Design review of a minibinder against MobB

A tryptophan in a loop was the most distinctive residue of this site on the bacterial mobilization protein MobB. It lay beside a leucine-rich helical surface bordered by charged side chains.

Target sequence: MDSQDRKPHTVRVRLTTAQLTDLRNQAQAANKSMSELIRLRATHQAVISHADDSTAQRIDQLGRLLKHLYPKDKGWASGDDRRRWWQLVEELRRTAAMLRRTP

Starting binder, 82 residues: DRRKKRRRRLRKMLRMMRRIIRFIRSLLSSGGDLPSSTRKLLLRVLEFMIKFAKNAKEYIEEEEEEDEEDDEDDEEEEKKKQ

Predicted starting complex, target first:
Amino acid sequence: MDSQDRKPHTVRVRLTTAQLTDLRNQAQAANKSMSELIRLRATHQAVISHADDSTAQRIDQLGRLLKHLYPKDKGWASGDDRRRWWQLVEELRRTAAMLRRTP
Amino acid sequence: DRRKKRRRRLRKMLRMMRRIIRFIRSLLSSGGDLPSSTRKLLLRVLEFMIKFAKNAKEYIEEEEEEDEEDDEDDEEEEKKKQ
Repeated sequence: MDSQDRKPHTVRVRLTTAQLTDLRNQAQAANKSMSELIRLRATHQAVISHADDSTAQRIDQLGRLLKHLYPKDKGWASGDDRRRWWQLVEELRRTAAMLRRTP
Repeated sequence: DRRKKRRRRLRKMLRMMRRIIRFIRSLLSSGGDLPSSTRKLLLRVLEFMIKFAKNAKEYIEEEEEEDEEDDEDDEEEEKKKQ
């Protein structure tokens, strides 16, 4: 039994309707309760939205598809095209990693 | 035959390029809160893939026209006529 999971303290906060709606939307996007979202934000812990995580996965998949499709045949793909191909693969990987690291 | 194997490989590549183009368009339409830099990157990749698929398609079509003219029986008859 883990006593660290107990939350015996309560803080009351008054919110406008717009603020409450915004918090509900953020909690839903992160797939968390409002209480959990508030705790993470107030204690400077990272909140990763479900949309951002899904987007990062799809961008990472795109990079892998491009890497798989890399043209080895010089007959139709120039050296400049192949170099740019690798640059795009690297940029996609960096972008996916950056989206996952955003606190 | 090297030309047939290369053409088969290019057709597979063209199908995959079209899949990637659709995948990028799906990301752009469904990712409403994409960072501006990410959206710009996806647009650059999309433009590159469209251009690349067009080049591959034209290359395949040129080789198909050559194969239609290079029937083995016709090639032997053409040599004998000269």

All structures and binding outcomes here came from computation, and none was measured. Two binder helices met the target, and both touched that tryptophan, W76. Each variant was made from the best design so far, called the reference, and compared with it.

Variant 1. M13T and M49E replaced a binder methionine in each helix, the first resting on target L69 and W76, the second on L66 and W85. My reading of the prediction was that binding stayed about the same, so the reference stood. T13 only grazed L69, while E49 kept both neighbors. Glutamate's methylene groups may have supplied some of methionine's packing.

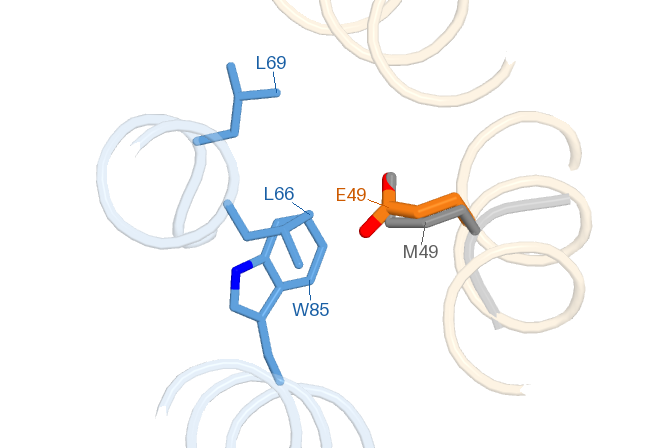
M49E is shown with target L66, L69 and W85, the old side chain in gray, the new one in orange and target residues in blue. In every panel, a dashed line is a polar contact in that particular model; the text follows the consensus of the predictions, so the two can differ.

Variant 2. I20V shortened a first-helix residue lying against target L65, L66 and L69. Predicted binding moved in neither direction, and the mutation was dropped. V20 retained only L65 and binder M13 lost L69, but binder K51 formed a salt bridge with target D81, which may have offset the thinner packing.

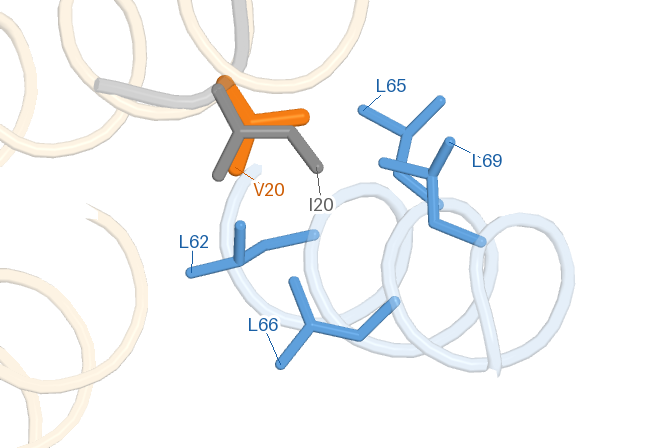
I20V is shown with target L62, L65, L66 and L69.

Variant 3. V45W enlarged a second-helix residue that touched target L88 and L92. In the model, it left the binder no more or less sticky, and it was not kept. The indole also reached L66, W85 and V89, while binder M13 lost L69 and binder F52 lost A77. There was evidently room for bulk, but perhaps at a cost elsewhere.

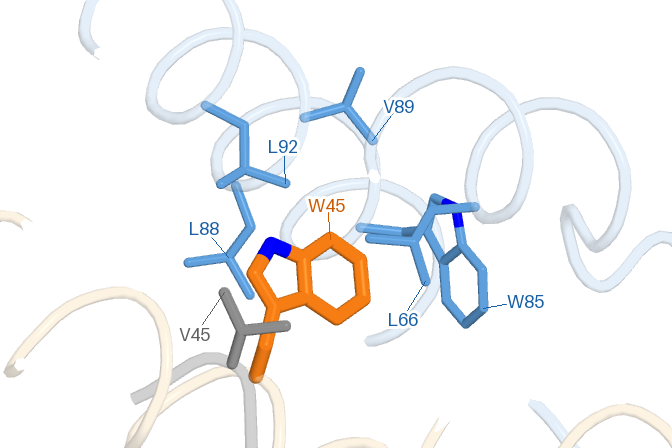
V45W is shown with target L66, W85, L88, V89 and L92.

Variant 4. N55K and Y59F changed the second helix, where N55 had no lasting target contact and Y59 lay on target G75 and W76. With this pair, predicted binding improved greatly, and the variant became the reference. K55 formed a salt bridge with target D81, whereas F59 merely brushed W76. The new charge pairing was a plausible cause, but neither mutation was tested alone.

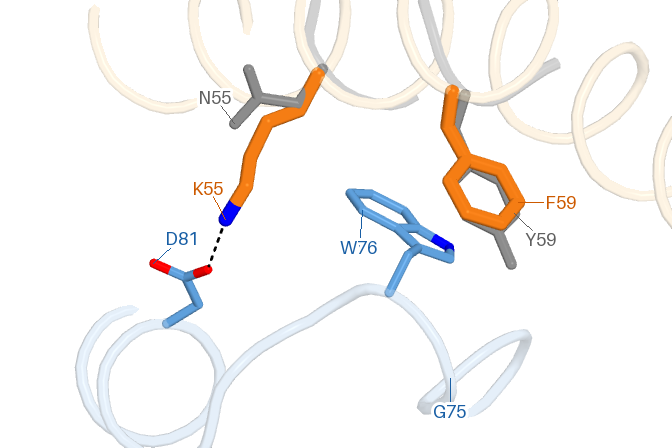
N55K and Y59F are shown with target G75, W76 and D81.

Variant 5. R22A removed a first-helix charge that had no persistent contact with the target. I took the prediction to mean essentially unchanged binding, and the reference stayed. Alanine made no contact either, consistent with a position outside the interface.

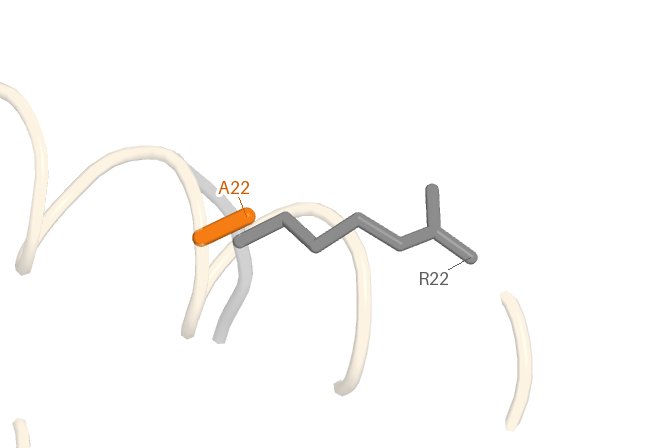
R22A is shown, with no target residue near enough to draw.

Variant 6. L41F put an aromatic ring in the second helix, where leucine had touched target E91 and L92. The computed effect on binding was negligible, and L41 was retained. F41 added L88, but binder R44 lost its salt bridge to E91 and binder V45 lost L92. The ring seemed to trade its neighbors' contacts for its own.

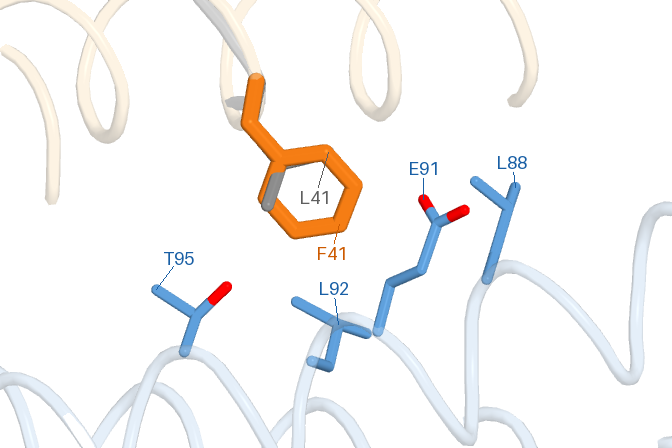
L41F is shown with target L88, E91, L92 and T95, with the old binder laid onto the new pose.

Variant 7. M16Q introduced an amide at a first-helix position resting on target L69. It rendered the modelled binder stickier toward the target and joined the reference. Q16 still lay against L69, so the contacts did not explain the gain. A polar tip may have suited the margin of the hydrophobic patch.

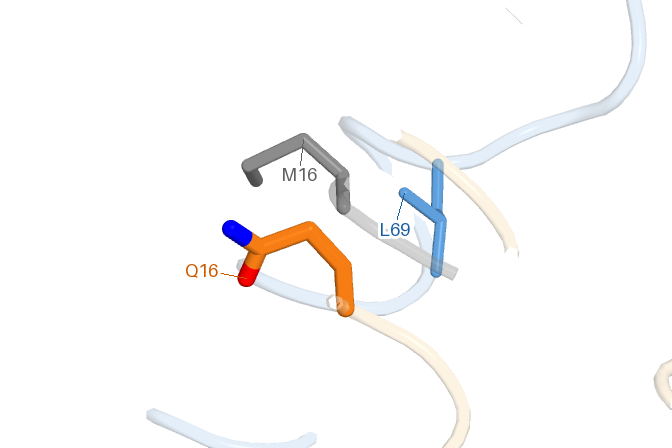
M16Q is shown with target L69.

Variant 8. F52M replaced a second-helix ring that touched target P71, W76, A77, D81 and W85. With methionine there, computed binding improved, and the mutation was carried forward. M52 gave up P71 and A77, but binder M17 gained contact with W76, L41 with T95, and F59 with G75. A slimmer, flexible side chain may have let both helices settle more closely.

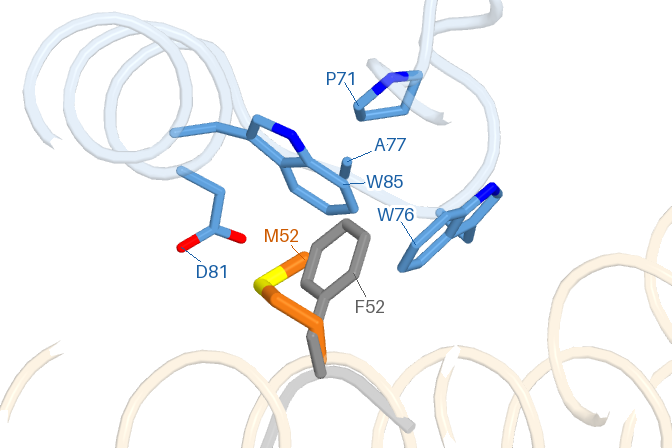
F52M is shown with target P71, W76, A77, D81 and W85.

Variant 9. M13L and T38A altered binder residues lying on target L69 and W76, and on T95, respectively. As I read the prediction, binding was about level, and neither was adopted. L13 preserved both contacts, A38 scarcely reached T95, and binder M17 picked up W85. Leucine appeared to be an adequate hydrophobic substitute, and the threonine contact looked dispensable.

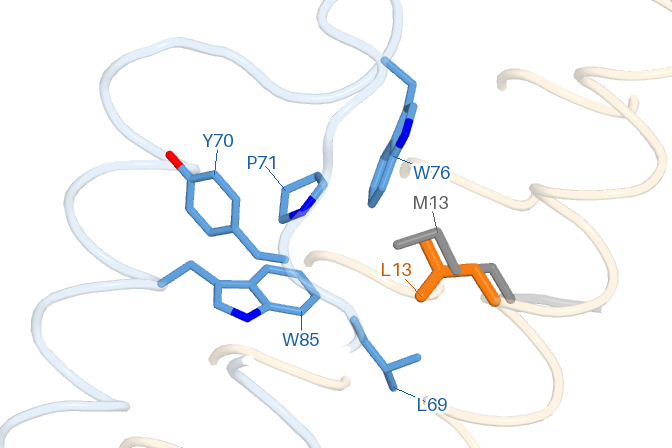
M13L is shown with target L69, Y70, P71, W76 and W85.

Variant 10. I20Y and M49R changed binder residues that shared target L66, with I20 also touching L65 and M49 touching W85. Predicted binding went sharply downward, and the pair was discarded. Y20 exchanged L66 for L69, R49 lost W85, and binder M17 shifted from W76 to W85. A bulky phenol and a guanidinium may have fitted this hydrophobic center poorly. Their effects could not be separated, and the earlier tolerance of E49 argued against blaming charge in general.

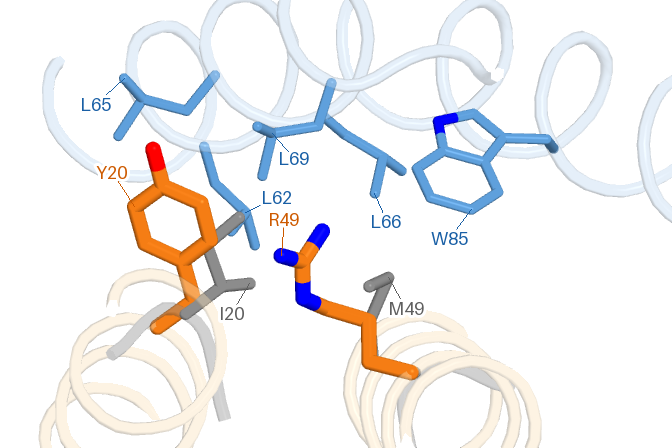
I20Y and M49R are shown with target L62, L65, L66, L69 and W85.

Variant 11. L41T and R44Y replaced a binder leucine touching target E91, L92 and T95 and an arginine salt-bridged to E91. The modelled binder came out about as sticky as the reference, which remained in place. T41 kept only E91, while Y44 hydrogen-bonded to target R84 and lay against R84 and L88. The tyrosine's contacts may have compensated for the losses.

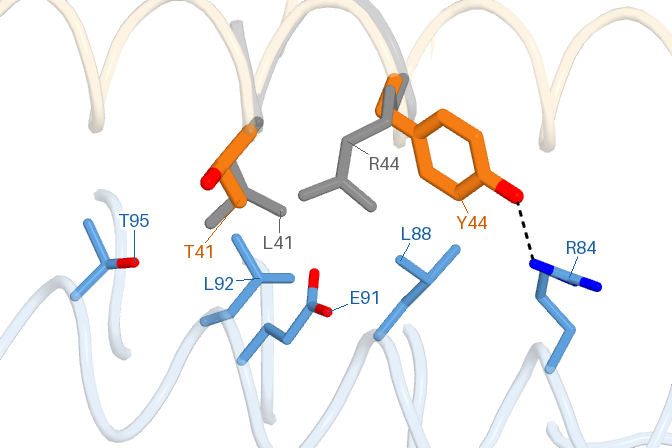
L41T and R44Y are shown with target R84, L88, E91, L92 and T95.

Variant 12. L10Q made a polar substitution in the first helix, where leucine leaned on target W76. With it, predicted binding held steady, and the reference was unchanged. Q10 had no lasting contact, and binder M17 gained W85. The leucine was probably peripheral, since other binder residues also covered W76.

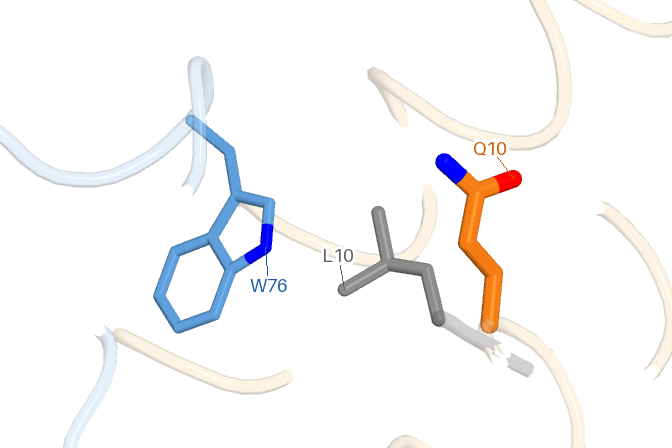
L10Q is shown with target W76.

Variant 13. F23Y added a hydroxyl to a first-helix ring lying on target R58 and L62. I saw no real change in predicted binding, and F23 stayed. Y23 kept that packing and hydrogen-bonded to the R58 backbone. Such a bond may only have repaid the cost of displacing water.

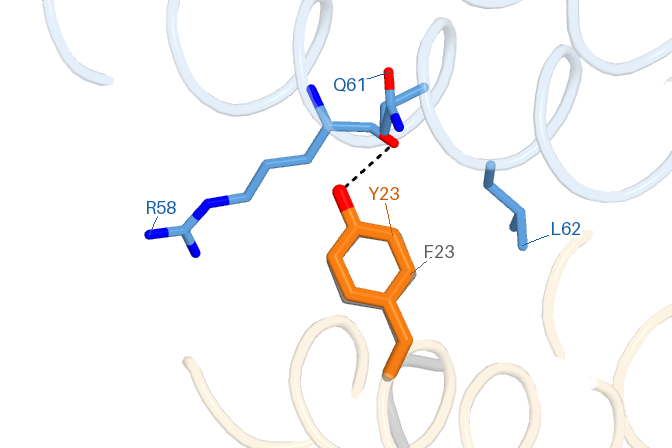
F23Y is shown with target R58, Q61 and L62.

Variant 14. L41S and F59L shrank widely separated second-helix residues, the first touching target E91, L92 and T95, the second G75 and W76. Computed binding fell steeply, and both were rejected. Neither new side chain held a contact, and the binder adopted a different pose. Losing support at both ends may have unseated the helix, although either mutation alone could have been responsible.

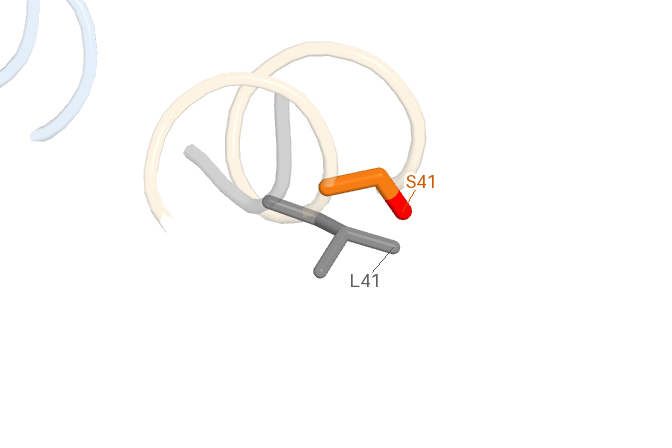
L41S is shown with the old binder laid onto the new pose and no target residue near enough to draw.

Variant 15. S26G removed a first-helix side chain that had hydrogen-bonded to target R58 in the starting design but had no stable contact in the reference. In the model, it made the binder neither more nor less sticky, and it was left out. G26 also made no contact, so there was probably little to lose.

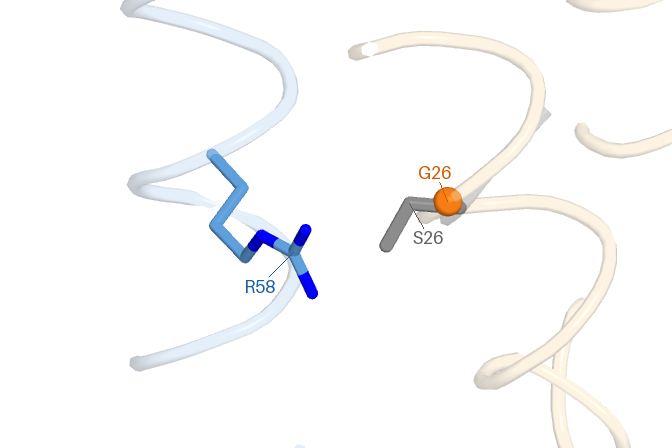
S26G is shown with target R58.

Variant 16. L42S and M52W changed a second-helix leucine that grazed target L62 and L92 and the methionine against W76, D81 and W85. With these mutations, predicted binding weakened greatly, and the reference stood. S42 only brushed target I59. W52 added P71 and A77, but binder F59 lost G75, reversing part of the rearrangement seen with F52M. The large ring may have crowded the loop, or serine may have undermined the binder's own packing.

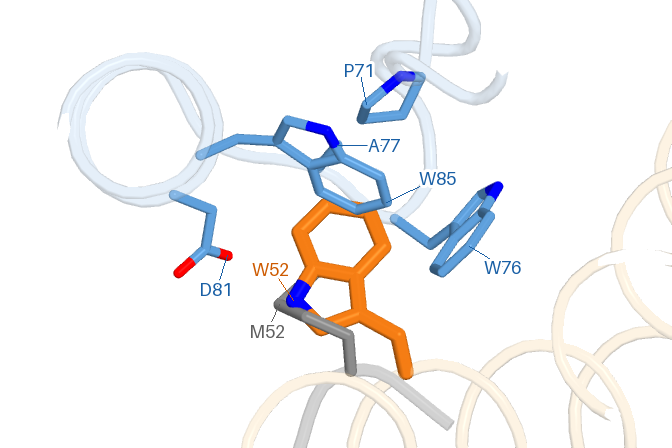
M52W is shown with target P71, W76, A77, D81 and W85.

The best design overall was variant 8, carrying M16Q, F52M, N55K and Y59F. It was predicted to bind far better than the start, with a confidently modelled interface.

Final sequence: DRRKKRRRRLRKMLRQMRRIIRFIRSLLSSGGDLPSSTRKLLLRVLEFMIKMAKKAKEFIEEEEEEDEEDDEDDEEEEKKKQ

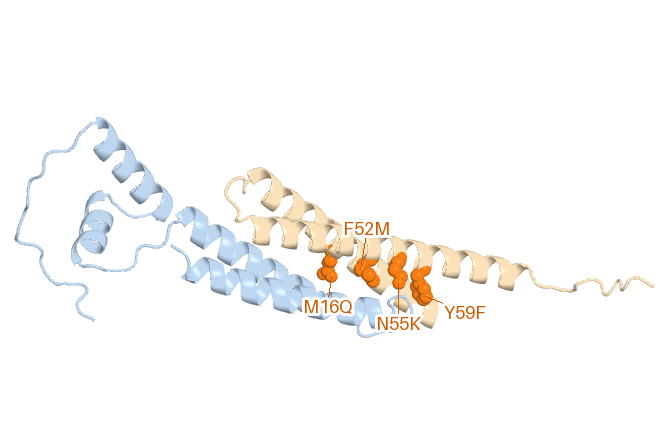
The final complex is shown with the target in pale blue, the binder in pale orange and side chains that differ from the start as orange spheres.

The predictions favored hydrophobic cover across target L62, L65, L66, L69, W85, L88 and L92, supplied by binder M17, I20, F23, I24, L41, V45, F48 and M49. Around target W76 they preferred flexible methionine to phenylalanine at binder position 52, and they favored K55 opposite D81 together with F59 beside the loop. Glutamine suited binder position 16, next to target L69. Binder positions 10, 13, 22, 26, 38 and 44 tolerated the substitutions tried, while larger rings at 41 or 45 and a hydroxyl at 23 brought no predicted gain.

The combinations to avoid, according to the predictions, were I20Y with M49R in the hydrophobic center, L41S with F59L along the second helix, and L42S with M52W. Overall, the models favored moderately sized nonpolar side chains in the center and a complementary charge at the rim, and extra contacts alone were a poor guide to improvement.